Engineer: The target is a DNA-binding helix-turn-helix protein from Pseudomonadota.

Target sequence: MTTLEEYLSAQTPAFRKKVKAEFRQMSLQCAVSRLRYEQNLTQQEVARKLQLSQSAVSKIERNALDVKLSDLVRYVNILGGKLSLQVDLPSGEKIVVALANFEHSDDC

Starting minibinder: GLKLIDISKLNYSEEGNKELIQELKDNYDNDPQAKYIVDNVEDYIQTRKRLSKFASDEVADFLLEDFLKELGKQLKEFNKRIKKLLKKQ

Predicted complex (target, then binder):
Amino acid sequence: MTTLEEYLSAQTPAFRKKVKAEFRQMSLQCAVSRLRYEQNLTQQEVARKLQLSQSAVSKIERNALDVKLSDLVRYVNILGGKLSLQVDLPSGEKIVVALANFEHSDDC
Amino acid sequence: GLKLIDISKLNYSEEGNKELIQELKDNYDNDPQAKYIVDNVEDYIQTRKRLSKFASDEVADFLLEDFLKELGKQLKEFNKRIKKLLKKQ
Repeated sequence: MTTLEEYLSAQTPAFRKKVKAEFRQMSLQCAVSRLRYEQNLTQQEVARKLQLSQSAVSKIERNALDVKLSDLVRYVNILGGKLSLQVDLPSGEKIVVALANFEHSDDC
Repeated sequence: GLKLIDISKLNYSEEGNKELIQELKDNYDNDPQAKYIVDNVEDYIQTRKRLSKFASDEVADFLLEDFLKELGKQLKEFNKRIKKLLKKQ
């Protein structure tokens, strides 16, 4: 039995790149829209919370890589998630950046 | 009324998956969990089409096997919730 990883390792780099792009898009849509579902909210209710149109919320969920990063961060944050970036440098070092746009803190 | 969704419609066939989407929309149009499942099945349909264009239907089915299994789990969890609601009637 051939695993998915074994199959992909035997393919050309171009083929692997294209498959990984499709998986990334699909995985991101599932993850992003899951936040709303777990809060038992419709797209229109999320749009109201974010002061965006329903179509803008739909675009965030379906095309997260093509929207403003700030809109994706706001979507994730208001639904109780945390978005971060991880950049893996050629040296092997990893940089992780939390994407908190605005922390509401009265203590400061 | 509330009714269980026919999970057997979830398969590699676009026709079966579109029927599943329509059943969810017709019976659960304001249900956030149903909307999430519909969106994921629609994403599966489109992703399969794109993969099939540069590979083949058989390769696309292999590449997406785990995602289809995950969609099945989502439908089972949905039906589990609906079963609980039906017991409360």

Analyst: Every structure and every change in binding discussed here is a computed prediction, and none is a measurement.

Engineer: What does D to V at position 43, in the binder's second helix, do?

Analyst: Predicted binding is improved, and this variant becomes the incumbent. Valine rests against the target's M26 and Q29, just as aspartate does. With the same partners, the likely benefit is the removal of a charge that is costly to bury beside methionine.

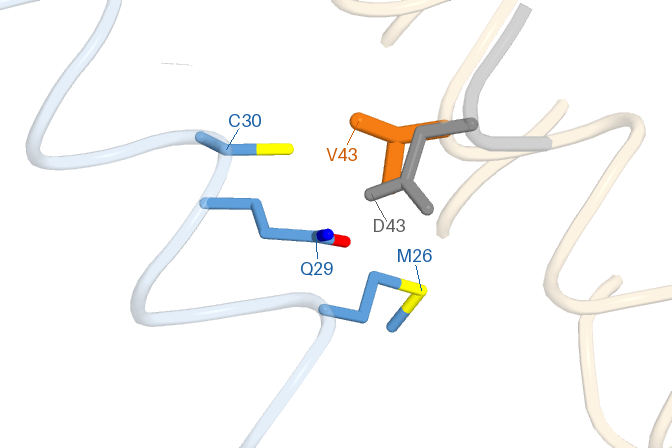
D to V at position 43 beside target M26, Q29 and C30, with the old side chain gray, the new one orange and target residues blue. In every panel, a dashed line is a polar contact in that particular model; the discussion ignores those that don't recur across predictions.

Engineer: And F to Y at position 54, at the end of that helix?

Analyst: Predicted binding is essentially unchanged, so F54 stays. Phenylalanine lies against target F15, K18 and V19, while tyrosine keeps only K18. The site seems to accept either aromatic ring despite the difference in packing.

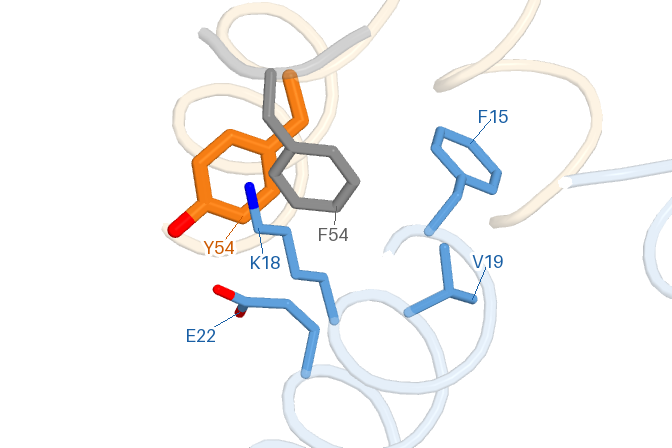
F to Y at position 54, with target F15, K18, V19 and E22.

Engineer: What about L to F at position 63, in the third helix?

Analyst: That is predicted to diminish binding sharply, and leucine is kept. Leucine touches target Y7 and V19, whereas phenylalanine meets L4, V19 and F23. Those contacts alone don't explain the loss, though the larger, rigid ring may fit this hydrophobic patch poorly.

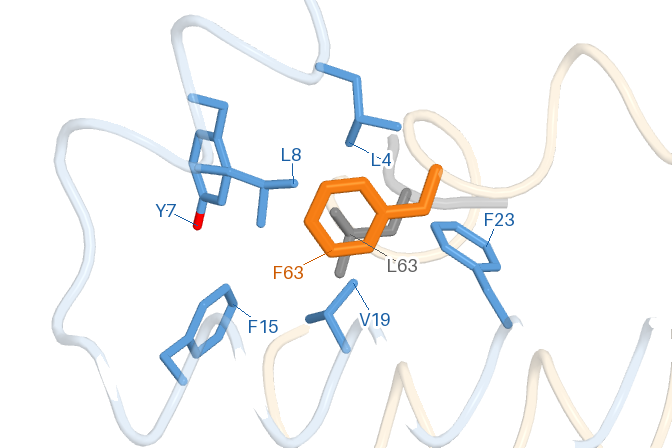
L to F at position 63, among target residues including L4, Y7, V19 and F23.

Engineer: Suppose the second helix takes V to S at position 43 and T to V at position 47.

Analyst: The predicted effect is neutral, and the incumbent stands. Serine only grazes target M26 and Q29, while the new valine settles against target E22 and M26, which threonine hardly reaches. Packing gained at one position may offset packing lost at the other.

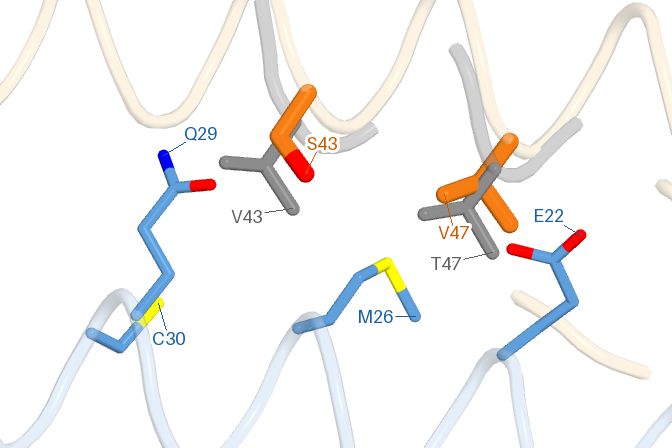
V to S at position 43 and T to V at position 47, with target E22, M26, Q29 and C30.

Engineer: How does P to L at position 32, early in the second helix, fare?

Analyst: Predicted binding stays about level, so proline remains. Leucine leans on target Y37 and N40, which proline only brushes, but the closer contact brings no evident advantage.

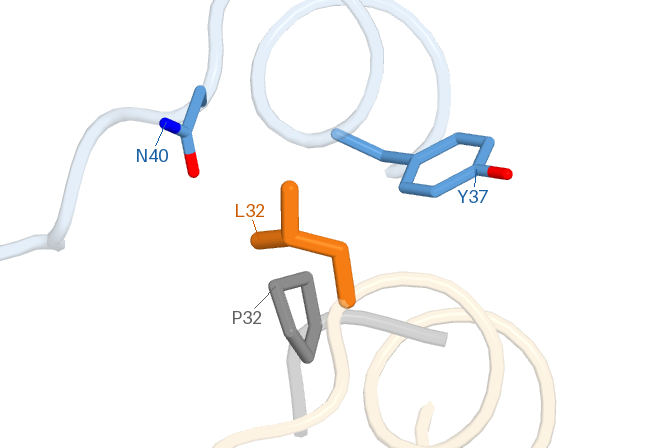
P to L at position 32, with target Y37 and N40.

Engineer: And L to M at position 51, late in that helix?

Analyst: Predicted binding is about the same, and L51 stays. Methionine preserves leucine's contact with target E22 and also reaches F23. One sizeable hydrophobic side chain appears to stand in for the other.

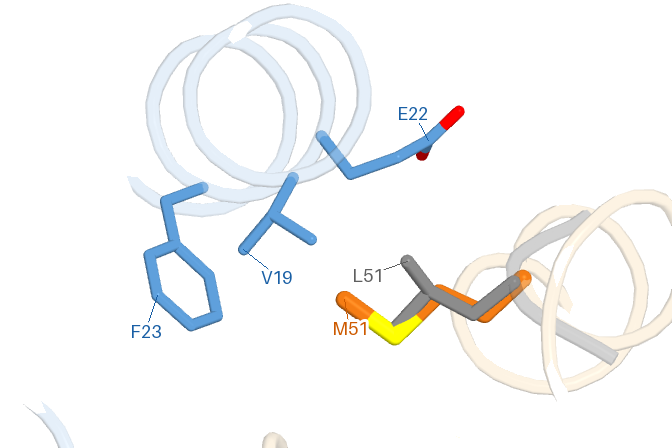
L to M at position 51, with target V19, E22 and F23.

Engineer: What about the same exchange in the third helix, L to M at position 64?

Analyst: Its predicted effect is negligible, so leucine is retained. Both side chains sit against target M26, consistent with a conservative hydrophobic swap.

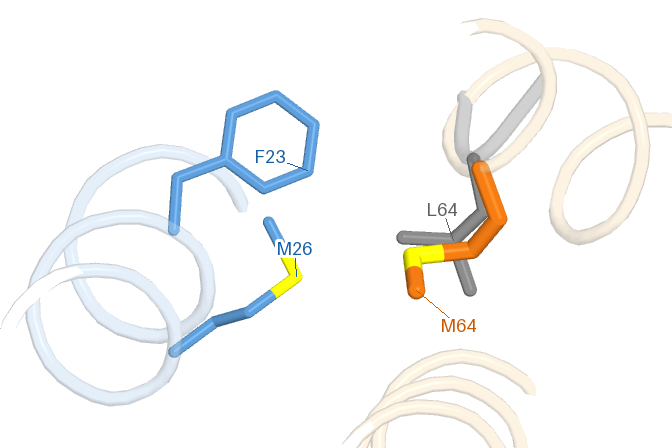
L to M at position 64, with target F23 and M26.

Engineer: What comes of N to L at position 40 with F to E at position 54, both in the second helix?

Analyst: Predicted binding is reduced, and neither mutation is kept. Leucine makes fuller contact with target C30 than asparagine does. Glutamate still touches target F15 and K18 but loses V19. A charge on that largely hydrophobic patch is a plausible cause, though this pair alone cannot show it.

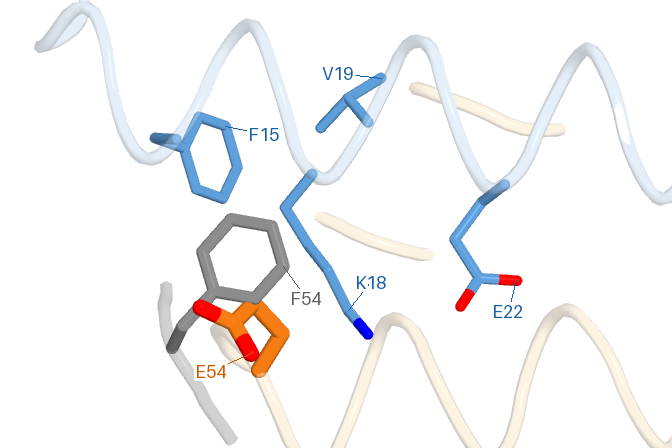
F to E at position 54, with target F15, K18, V19 and E22.

Engineer: Take Y to L at position 36 and D to E at position 39, on the same helix.

Analyst: Together they leave predicted binding about where it is, so the incumbent holds. Leucine covers target S33, R34 and Y37, as tyrosine does. Glutamate trades aspartate's salt bridge to target R62 for one to R36 and a hydrogen bond to S33. It also lies near the target's negative E61, which may limit any benefit.

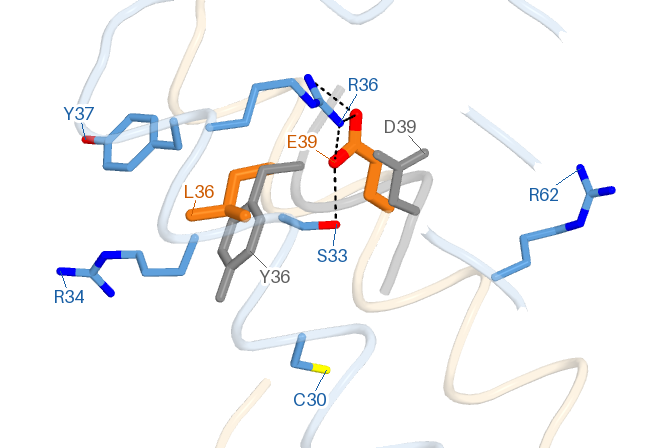
Y to L at position 36 and D to E at position 39, with target residues including S33, R34, R36, Y37 and R62.

Engineer: What does L to N at position 51 do?

Analyst: The predicted effect is strongly negative, and leucine stays. Leucine rests on target E22, but the asparagine variant cannot be placed reliably on the target, so there are no new contacts to interpret. Since methionine is tolerated, the position probably needs a longer, nonpolar side chain.

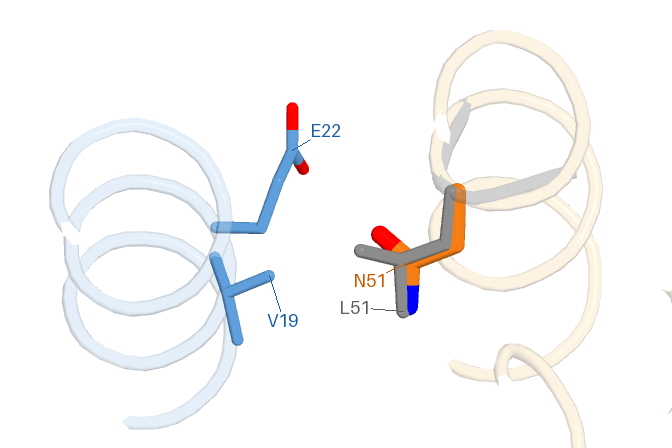
L to N at position 51, with the variant overlaid on the incumbent's pose beside target V19 and E22.

Engineer: And F to E at position 54 by itself?

Analyst: Predicted binding is greatly reduced, so F54 remains. Glutamate touches target F15 and K18 and even forms a salt bridge with K18. It loses V19, but so does the tolerated tyrosine, which points to the exchange of an aromatic ring for a charge as the problem. The milder loss in the earlier pair suggests that binder L40 partly compensates there.

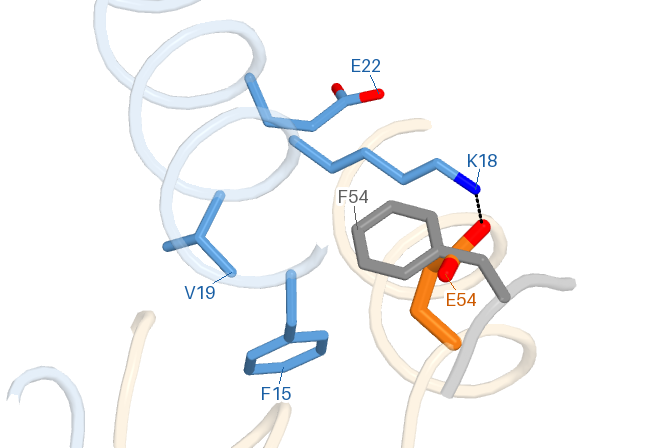
F to E at position 54 as a single mutation, with target F15, K18, V19 and E22.

Engineer: How about P to L at position 32 with V to Y at position 43?

Analyst: There is little change in predicted binding, and the incumbent stays. Leucine meets target N40 and T42. Tyrosine gives up valine's contact with target M26, lies against Q29, C30 and R62, and hydrogen-bonds to S33. Position 43 seems to accept varied uncharged residues, although serine and tyrosine each come with a second mutation.

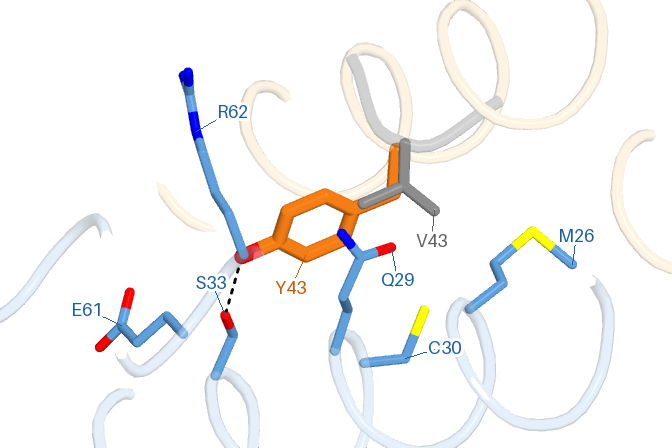
V to Y at position 43, with target residues including M26, Q29, C30, S33 and R62.

Engineer: What happens with E to D at position 42, midway along the second helix?

Analyst: Predicted binding is effectively unchanged, so glutamate is kept. The shorter aspartate loses the salt bridge to target R62 and finds no stable partner, which suggests that this bridge contributes little.

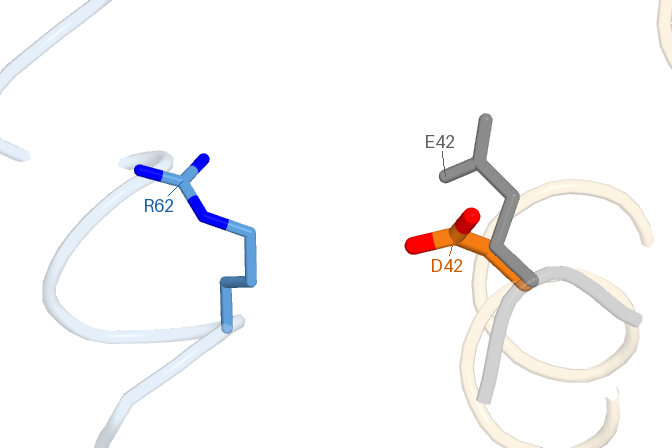
E to D at position 42, with target R62.

Engineer: And K to E at position 35, earlier in that helix?

Analyst: This mutation is predicted to boost binding, and it joins the incumbent. Lysine only skims target R36, a like charge. Glutamate forms a salt bridge with it, touches target T42 and hydrogen-bonds to the backbone of target Q43. Binder P32 also gains contact with T42. Reversing the charge plausibly anchors this end of the helix.

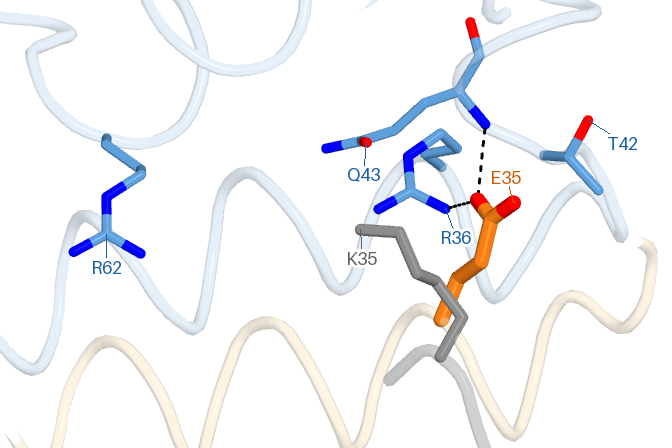
K to E at position 35, with target R36, T42, Q43 and R62.

Engineer: What about D to S at position 39 in the second helix, with F to K at position 62 in the third?

Analyst: The predicted effect is positive, and both are carried forward. Serine gives up aspartate's salt bridge, now with target R36, but removes the like charge near target E61 and hydrogen-bonds to E61 and Q43. Lysine keeps phenylalanine's contact with target L4, loses Y7 and hydrogen-bonds to the backbone of T2. Relieved repulsion and new hydrogen bonds could both help, but neither mutation can be credited alone.

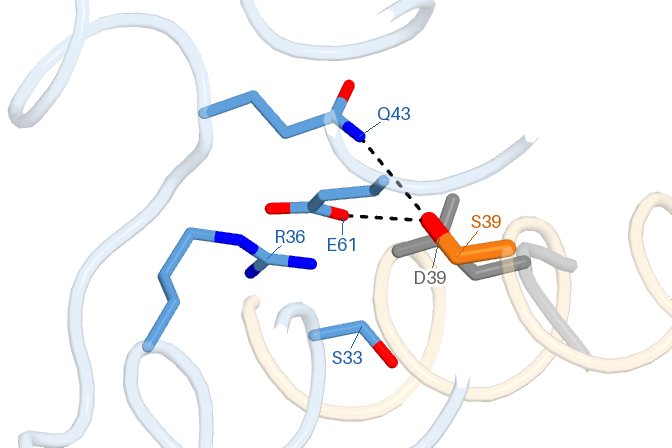
D to S at position 39, with target S33, R36, Q43 and E61.

Engineer: How does E to K at position 58, early in the third helix, turn out?

Analyst: Predicted binding hardly moves, and E58 stays. Neither side chain holds a lasting contact with the target, which probably explains why the charge matters so little.

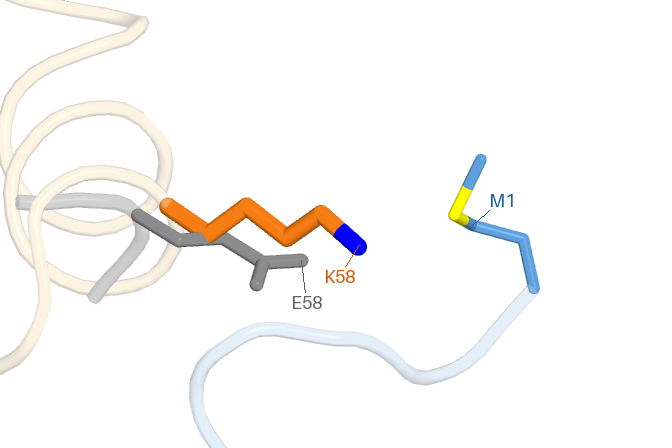
E to K at position 58, with target M1.

Engineer: And P to S at position 32?

Analyst: The predicted effect is neutral, so proline remains. Proline sits against target N40, L41 and T42. Serine keeps T42 and hydrogen-bonds to target R36 and the backbone of L41, while binder S39 loses its bond to target Q43. The gains and losses may roughly cancel.

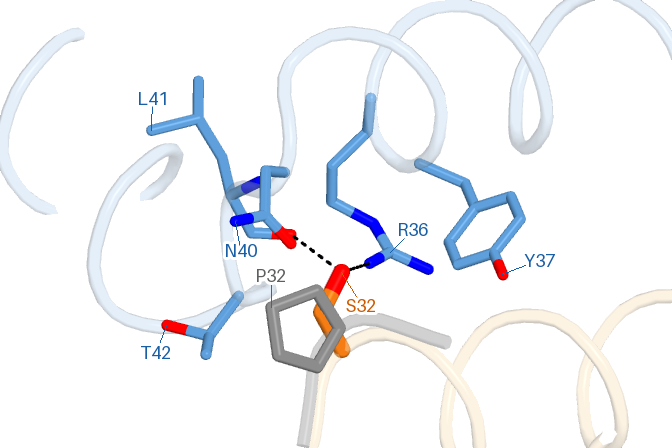
P to S at position 32, with target R36, Y37, N40, L41 and T42.

Engineer: Which design is best overall?

Analyst: The one combining K to E at position 35, D to S at position 39, D to V at position 43 and F to K at position 62. Its predicted binding is greatly improved over the start, and its interface is modelled with confidence.

Final sequence: GLKLIDISKLNYSEEGNKELIQELKDNYDNDPQAEYIVSNVEVYIQTRKRLSKFASDEVADKLLEDFLKELGKQLKEFNKRIKKLLKKQ

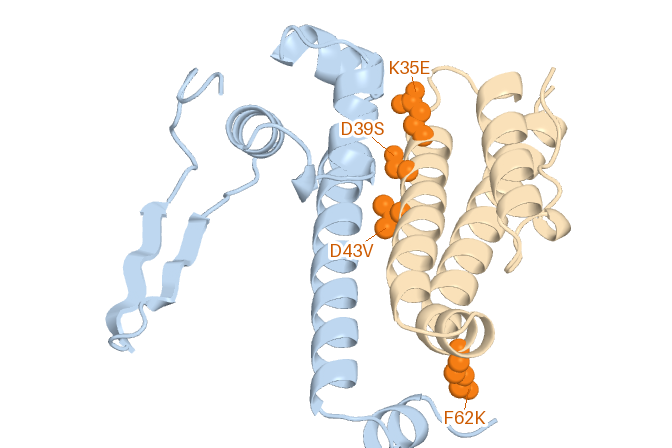
The whole final complex, with the target pale blue, the binder pale orange and side chains that differ from the start as orange spheres.

Engineer: What does this target want from a binder?

Analyst: The predictions favor a largely hydrophobic face built on binder positions 51, 54 and 63. That means leucine or methionine at 51 against target E22, an aromatic ring at 54 near target F15 and K18, and leucine at 63 among target L4, L8, V19 and F23. Binder V43, L64 and F67 cover target M26, and an uncharged residue is preferred at 43.

At the polar end, they favor glutamate at 35 facing target R36. Serine at 39, beside target E61, is favored as a pair with lysine at 62, which reaches the target's N-terminus. Positions 32, 42 and 58 tolerate the mutations tried. The predictions argue against aspartate at 43 and lysine at 35, and most strongly against asparagine at 51, glutamate at 54 and phenylalanine at 63.